Side-chain edits in a minibinder against a Bacillus NUDIX hydrolase

A loop glutamate stands out at the binding site on this Bacillus NUDIX hydrolase, in a stretch that also presents a lysine, an isoleucine and a proline. The binder has 69 residues and two helices. All structures and binding changes here come from a computational model that assesses predicted interfaces, and none is measured.

Target sequence: MEEVKVVYALIKSKCNQILMVDNHEGHWSLPGGRVEPDETLIEAAIREVYEETGFEVEIGNLIAVNEAKYVKRNHHAILFTFEARIVGGTEAIKKPNEILQIEWVDIEQANERMPYYSGGLNKMLTGYALYNNQGTIG

Starting binder: MSEAEKLIAKFERWAKKQYRKMLRAIATAAELYGDGSPEFREAVRESTESFQASIEYRFKELLEKIEAQ

A model of the two together, with the target as the first chain:
């Protein structure tokens, strides 16, 4: 089974809305995707948010780690969710073949779309873990 | 309603939403950066290009689905 790393960015507006992307035909998620070779988790999160939404973000604390084995794809995935905030850019879909649309949705609707976050997004927003990029160690 | 008419209606509802979002993004950029700024001009370019690319891709997909009927 191929081991894959996935990152997601949880971006909340001051109106308590969550930025979500439609990955085609109603498959909604947080902005994010697979970490590419030689990327840190943070670099991947920044790149994916920009590519999917046009927004430039700063990545904050790690707030969830999910693990799943996807039998049909033959993937063993570790999925990292970070808090993030918009610091620039303009809402724009850069990959229309992958992203159908972008929505700001309330937390209740986000929870309905993402039941795999145990206890819901409100619980995630009250906890965190430190992420430390130690770089390349010789 | 025929299958083609259903597909066209779904596309139309989606396209109208994308158009409104593009206009709101431009208006937001004018408010945030000022309409004489290079940041505003870049925001207009990016929002417009995003809308155009999305419409083009999804319209081609619509036509393929209709032809497959």
């Amino acid at each position: 089974m191929e081991e894959v790393k996935v990152v997601y960015a949880l971006i909340k507006s001051k109106c308590n809305q969550i930025l979500m992307v439609d990955n085609h035909e109603g498959h909604w998620s947080l902005p994010g995707g697979r970490v590419e070779p030689d990327e840190t988790l943070i670099e991947a999160a920044i790149r994916e948010v920009y590519e999917e939404t046009g927004f430039e973000v700063e990545i904050g604390n790690l707030i969830a780690v999910n693990e799943a084995k996807y039998v049909k794809r033959n993937h063993h995935a570790i999925l990292f969710t970070f808090e993030a905030r918009i610091v620039g850019g303009t809402e724009a879909i850069k990959k229309p073949n992958e992203i159908l649309q972008i929505e700001w949705v309330d937390i209740e609707q986000a929870n309905e779309r993402m039941p795999y976050y145990s206890g819901g997004l409100n619980k995630m927003l009250t906890g965190y873990a430190l992420y430390n990029n130690q770089g390349t160690i010789g | 309603m025929s299958e083609a008419e259903k597909l066209i209606a779904k596309f139309e509802r989606w396209a109208k939403k994308q158009y409104r979002k593009m206009l709101r993004a431009i208006a937001t950029a004018a408010e945030l950066y000022g309409d004489g700024s290079p940041e505003f001009r870049e925001a207009v370019r990016e929002s417009t290009e995003s809308f155009q690319a999305s419409i083009e891709y999804r319209f081609k997909e619509l036509l393929e689905k209709i032809e497959a009927q």

Each design edits the reference, the best binder so far. Edited positions belong to the binder, and their contact partners to the target.

The first design is L32M/R58N. L32 has no stable partner, and R58 rests against target L100. With both edits in place, predicted binding rises sharply, and this becomes the reference. M32 remains free, while N58 grazes target H24, P96 and L100. A shorter, neutral side chain may suit this patch, though neither edit is tested alone.

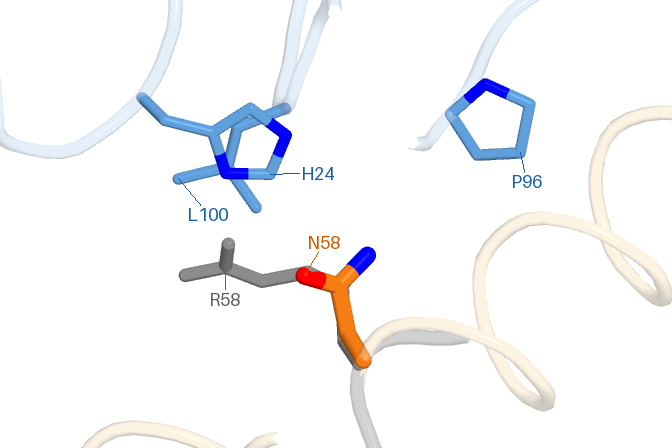
R58N beside target H24, P96 and L100, with the old side chain gray, the new one orange and target residues blue. These views use one predicted model apiece and draw its polar contacts as dashes; the text goes by what most predictions agree on, which may be fewer bonds.

E46W/A53L replaces a salt bridge to target K94 and a light contact with P96. This binder should bind far less avidly than the reference. W46 lies against target Y50, A92 and K94, L53 adds little, and binder K21 loses its bridge to E91. Aromatic packing seems a poor substitute for charge pairing here.

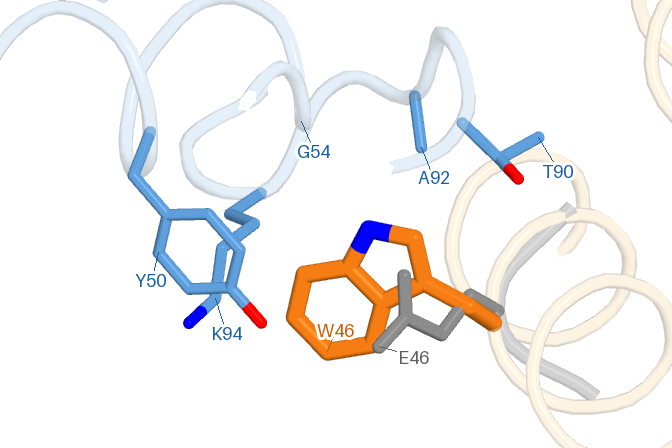
E46W with target Y50, A92 and K94.

K21L/A53K/S54R alters K21, which bridges to target E91 and hydrogen-bonds to the I102 backbone, and two small residues near P96. The set is predicted to be strongly detrimental. L21 only brushes E91, K53 stays peripheral, and R54 presses on I93 and P96. That nonpolar patch may resist a bulky, charged neighbor.

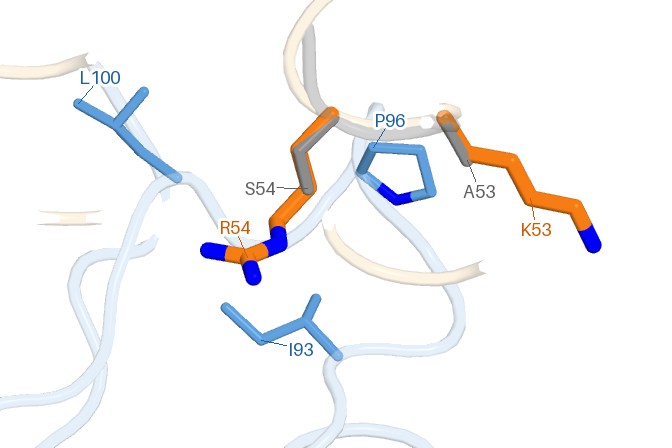
S54R and A53K with target I93, P96 and L100.

Q18F/K21Y/E46I changes a glutamine skimming target L100 and Q101, plus the partners of E91 and K94. The variant is expected to bind much worse. F18 meets target I93, Y21 meets E91 and I102, and I46 meets T90, but both salt bridges vanish and binder K17 nears target R113. The electrostatic cost plausibly outweighs the added packing.

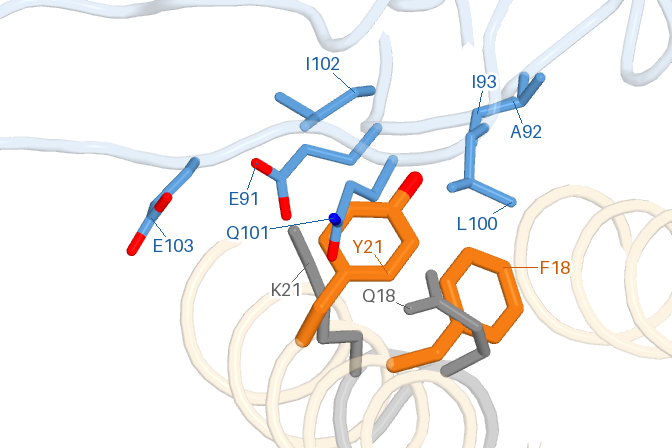
K21Y and Q18F with target E91, I93 and I102.

In Y57L/K65A, the original tyrosine covers target H24, P96 and N97, while K65 has no lasting contact in the reference. The pair likely disfavors complex formation heavily. L57 keeps P96 and N97 but loses H24, suggesting that the ring's reach matters.

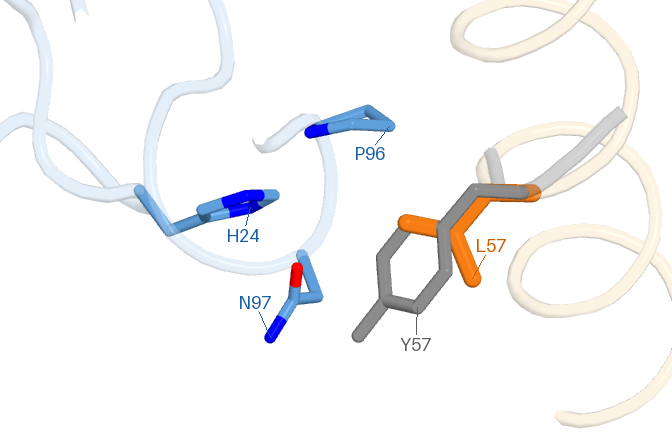
Y57L with target H24, P96 and N97.

W14L/K65H edits the same free lysine and a tryptophan that lies on target L100 and Q101, hydrogen-bonding to the L100 backbone. With these edits, computed binding falls steeply. The binder cannot be placed reliably, so new contacts are unknown. Leucine lacks both the broad indole ring and its hydrogen-bond donor, a possible cause.

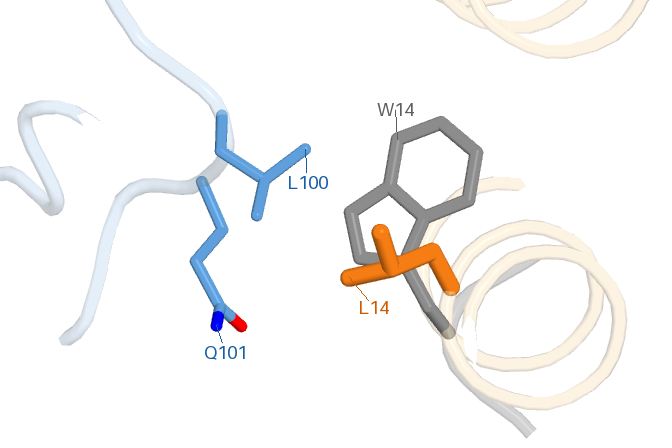
W14L with target L100 and Q101.

K21R/S54W changes the lysine bonded to target E91 and I102, and the serine beside I93 and P96. This binder should bind much less avidly than the reference. R21 merely leans on E91. W54 covers I93, P96 and L100 and bonds to the L100 backbone, while binder W14 loses that bond and its Q101 contact. The tryptophans appear to compete.

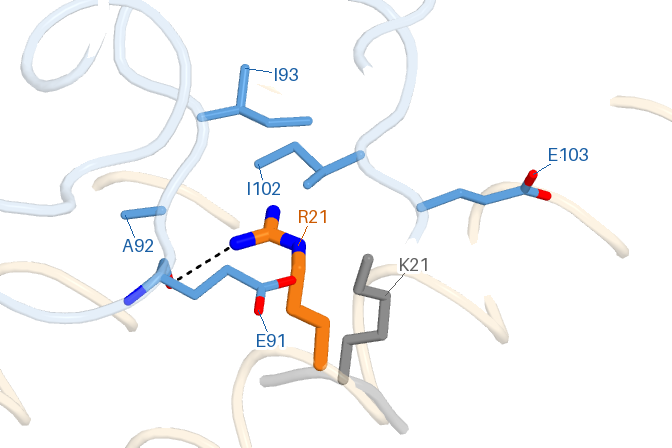
K21R with target E91 and I102.

E56D/N58R shortens a glutamate with no partner and replaces the asparagine near target H24, P96 and L100. For modelled binding, this is highly detrimental. R58 returns to L100, and binder K17 gains contact with target E103. Since D56 stays free, the result suggests that N58 contributes to the first design's gain.

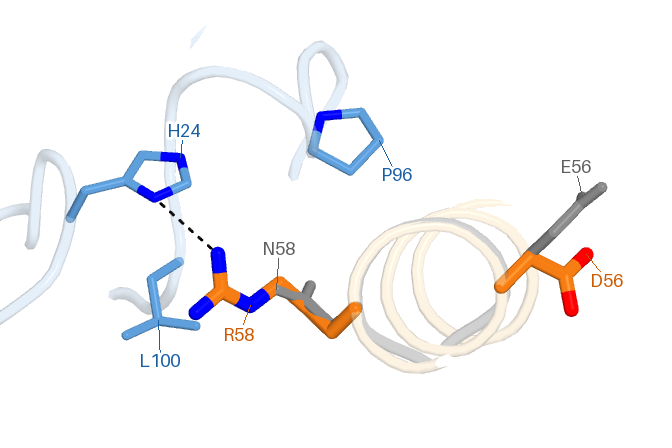
N58R and E56D with target H24, P96 and L100.

S47D/S54D replaces serines that skim target T90 and E91, and I93 and P96, respectively. The variant binds far worse in the prediction. The binder shifts pose, with D47 bridging to target R73 and D54 out of contact. Carboxylates probably sit badly beside acidic E91 and the nonpolar patch.

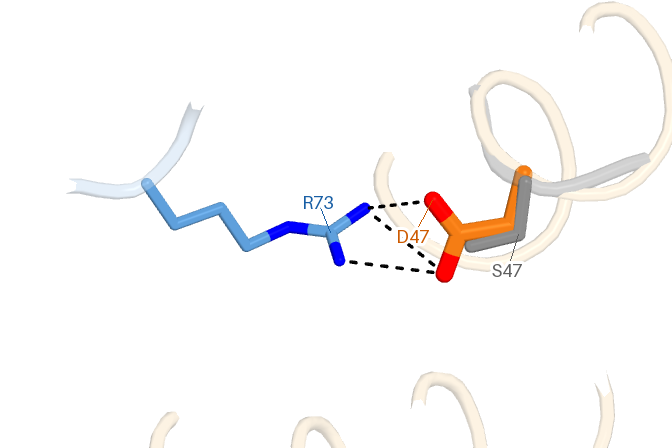
S47D with target R73, the old binder laid onto the new pose.

S50R/A53Y/Y57F edits three helix 2 positions. S50 touches target A92 and hydrogen-bonds to the I93 backbone, A53 brushes P96, and Y57 covers H24, P96 and N97. The combination likely disfavors complex formation strongly. No dependable arrangement emerges, so contacts cannot explain the result, although arginine may be too large for the serine's place.

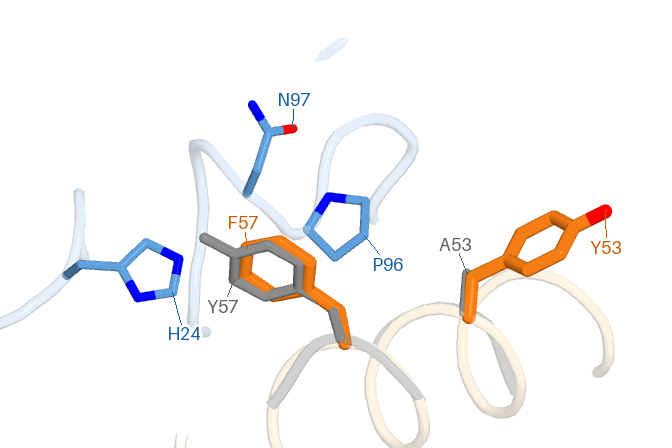
Y57F and A53Y with target H24, P96 and N97, the variant laid onto the reference pose.

K21M/A43Q replaces the lysine bonded to target E91 and I102, and an alanine against T90. With the pair in place, predicted binding falls. M21 keeps both neighbors without the polar bonds, and Q43 adds a hydrogen bond to T90. That bond may not offset the extra bulk at 43.

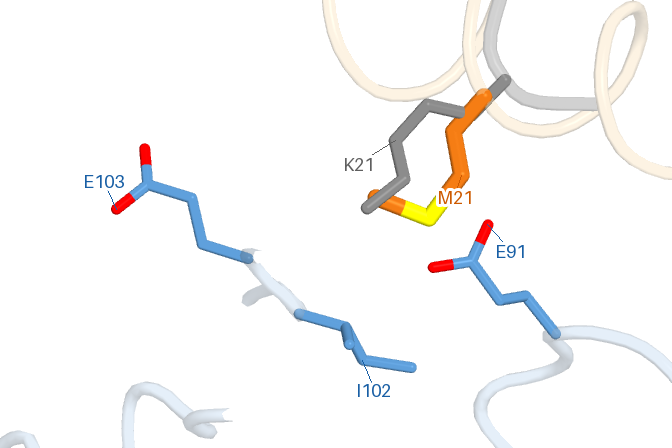
K21M with target E91, I102 and E103.

Q18R/D35S alters a glutamine lightly touching target L100 and Q101, and a loop aspartate with no partner. This binder should bind about as avidly as the reference, which is retained. R18 only grazes target I93 and L100, and S35 stays free, consistent with peripheral roles.

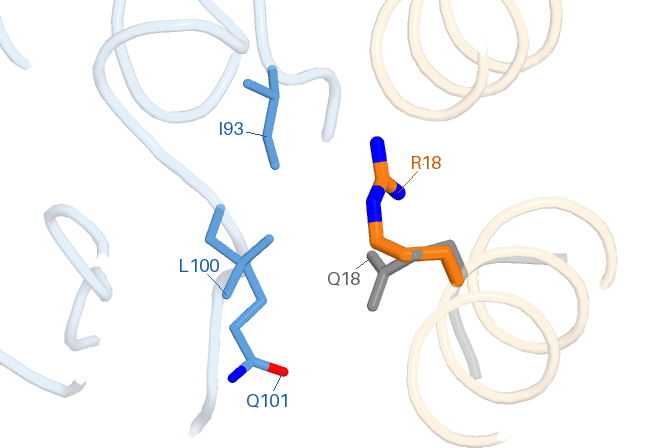
Q18R with target I93, L100 and Q101.

E46H/Y57M exchanges the partner of target K94 and the ring over H24, P96 and N97. The pair is computed to be severely detrimental. The resulting pose is too uncertain to interpret, but giving up two holds on one target loop is a plausible cause.

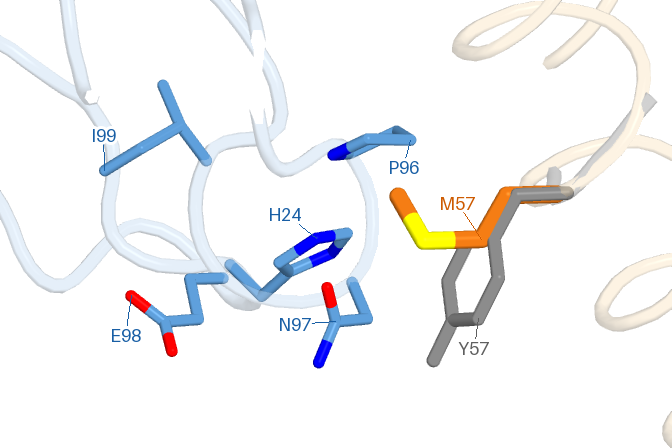
Y57M with target H24, P96 and N97, the variant laid onto the reference pose.

S50T/N58Y/K65R changes the serine bonded to target I93, the asparagine near H24, P96 and L100, and the free lysine. The variant is predicted to bind far worse. Its placement is unresolved, leaving crowding at 50 or 58 as conjecture.

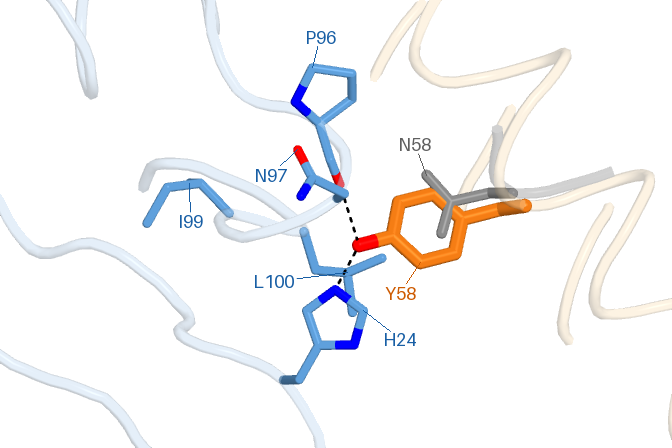
N58Y with target H24, P96 and L100.

In K17L/E46Q/N58E, the original K17 skims target Q101 and E103, E46 pairs with K94, and N58 grazes H24, P96 and L100. The set likely disfavors complex formation. L17 and Q46 make only faint contacts, E58 rests on L100, and binder K21 loses its E91 bridge. Glutamine keeps glutamate's shape, so the result hints that charge matters at 46.

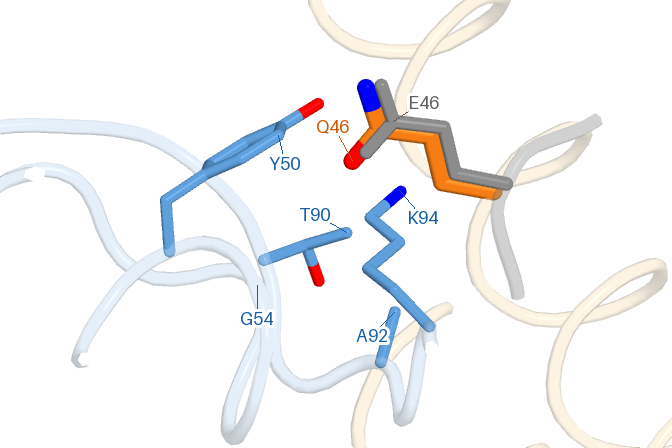
E46Q with target Y50, T90, A92 and K94.

K21S/A43G shrinks the lysine bonded to target E91 and I102, and the alanine against T90. With both edits, predicted binding rises, and this design becomes the reference. S21 and G43 scarcely reach the target, but binder Y33 gains a hydrogen bond to the G89 backbone, and binder S50 settles against I93. Smaller side chains may let the helices seat better, making the K21 bridge dispensable.

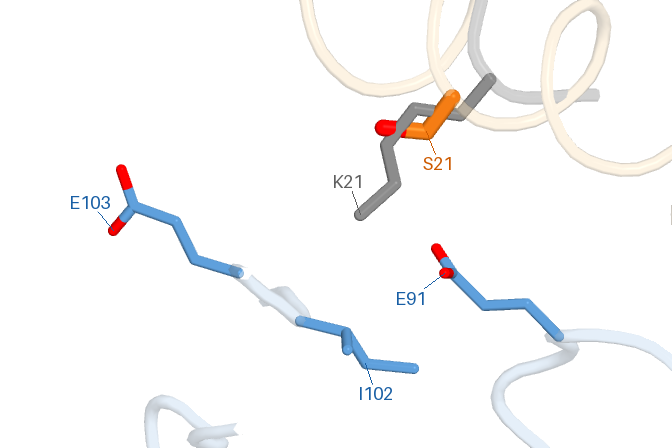
K21S with target E91, I102 and E103.

Y33L/S50G replaces the residues hydrogen-bonded to the target backbone at G89 and I93. This binder should bind less avidly than the reference. L33 just reaches T90, G50 just reaches I93, and binder W14 loses contact with Q101. The two missing hydroxyl groups probably account for the decline.

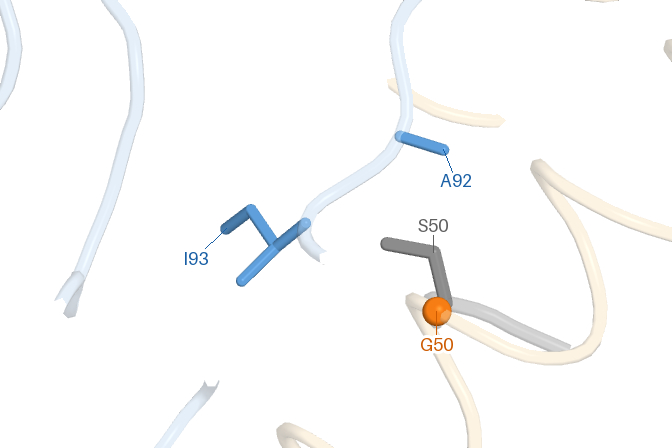
S50G with target A92 and I93.

T28M/S47A/A53N changes an unengaged threonine, a serine near target T90 and E91, and an alanine near P96. For predicted binding the set is beneficial, and it is carried forward. M28 reaches target F55, while A47 and N53 remain marginal. Binder R24 now bridges to target E91 and binder A25 rests against it, although S50 loses its packing against I93. The hydrophobic contact and the new charge pair may both help, but no edit is isolated.

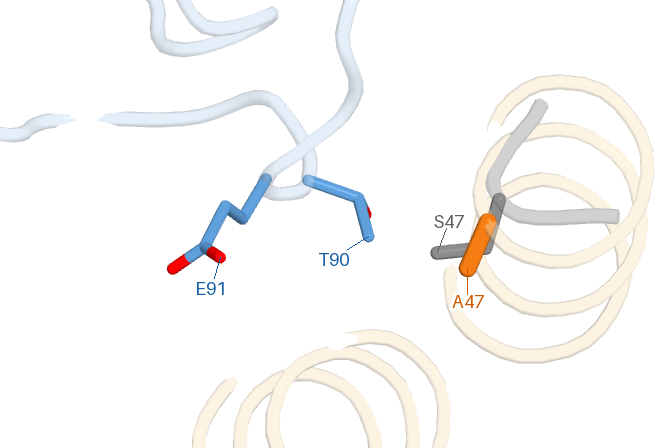
S47A with target T90 and E91.

The best design overall carries K21S/T28M/L32M/A43G/S47A/A53N/R58N. It is predicted to bind far better than the starting binder, through a confidently modelled interface.

Final binder: MSEAEKLIAKFERWAKKQYRSMLRAIAMAAEMYGDGSPEFREGVREATESFQNSIEYNFKELLEKIEAQ

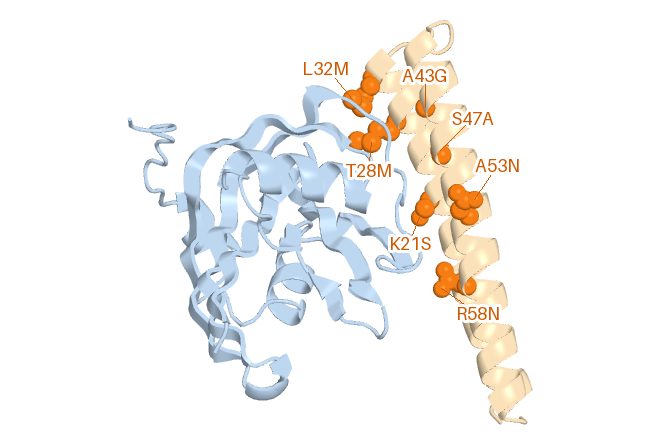
The whole final complex, with the target pale blue, the binder pale orange and side chains that differ from the start as orange spheres.

The predictions favor a binder that hydrogen-bonds to the target backbone, using W14 at L100, Y33 at G89 and S50 at I93. They also favor complementary charges, with binder E46 facing K94, R24 facing E91 and K17 facing E103. A tyrosine at binder position 57 suits target P96 and N97, and methionines at 28 and 32 extend the interface to F55 and G88.

Between these contacts, the predictions favor compact binder side chains: serine at 21 and 54, glycine at 43, alanine at 47 and asparagine at 58. They disfavor designs that put bulk at 54, longer residues at 58 or acids at 47 and 54, and those that replace W14, E46, S50 or Y57. Because every design combines edits, these preferences for single positions remain inferences.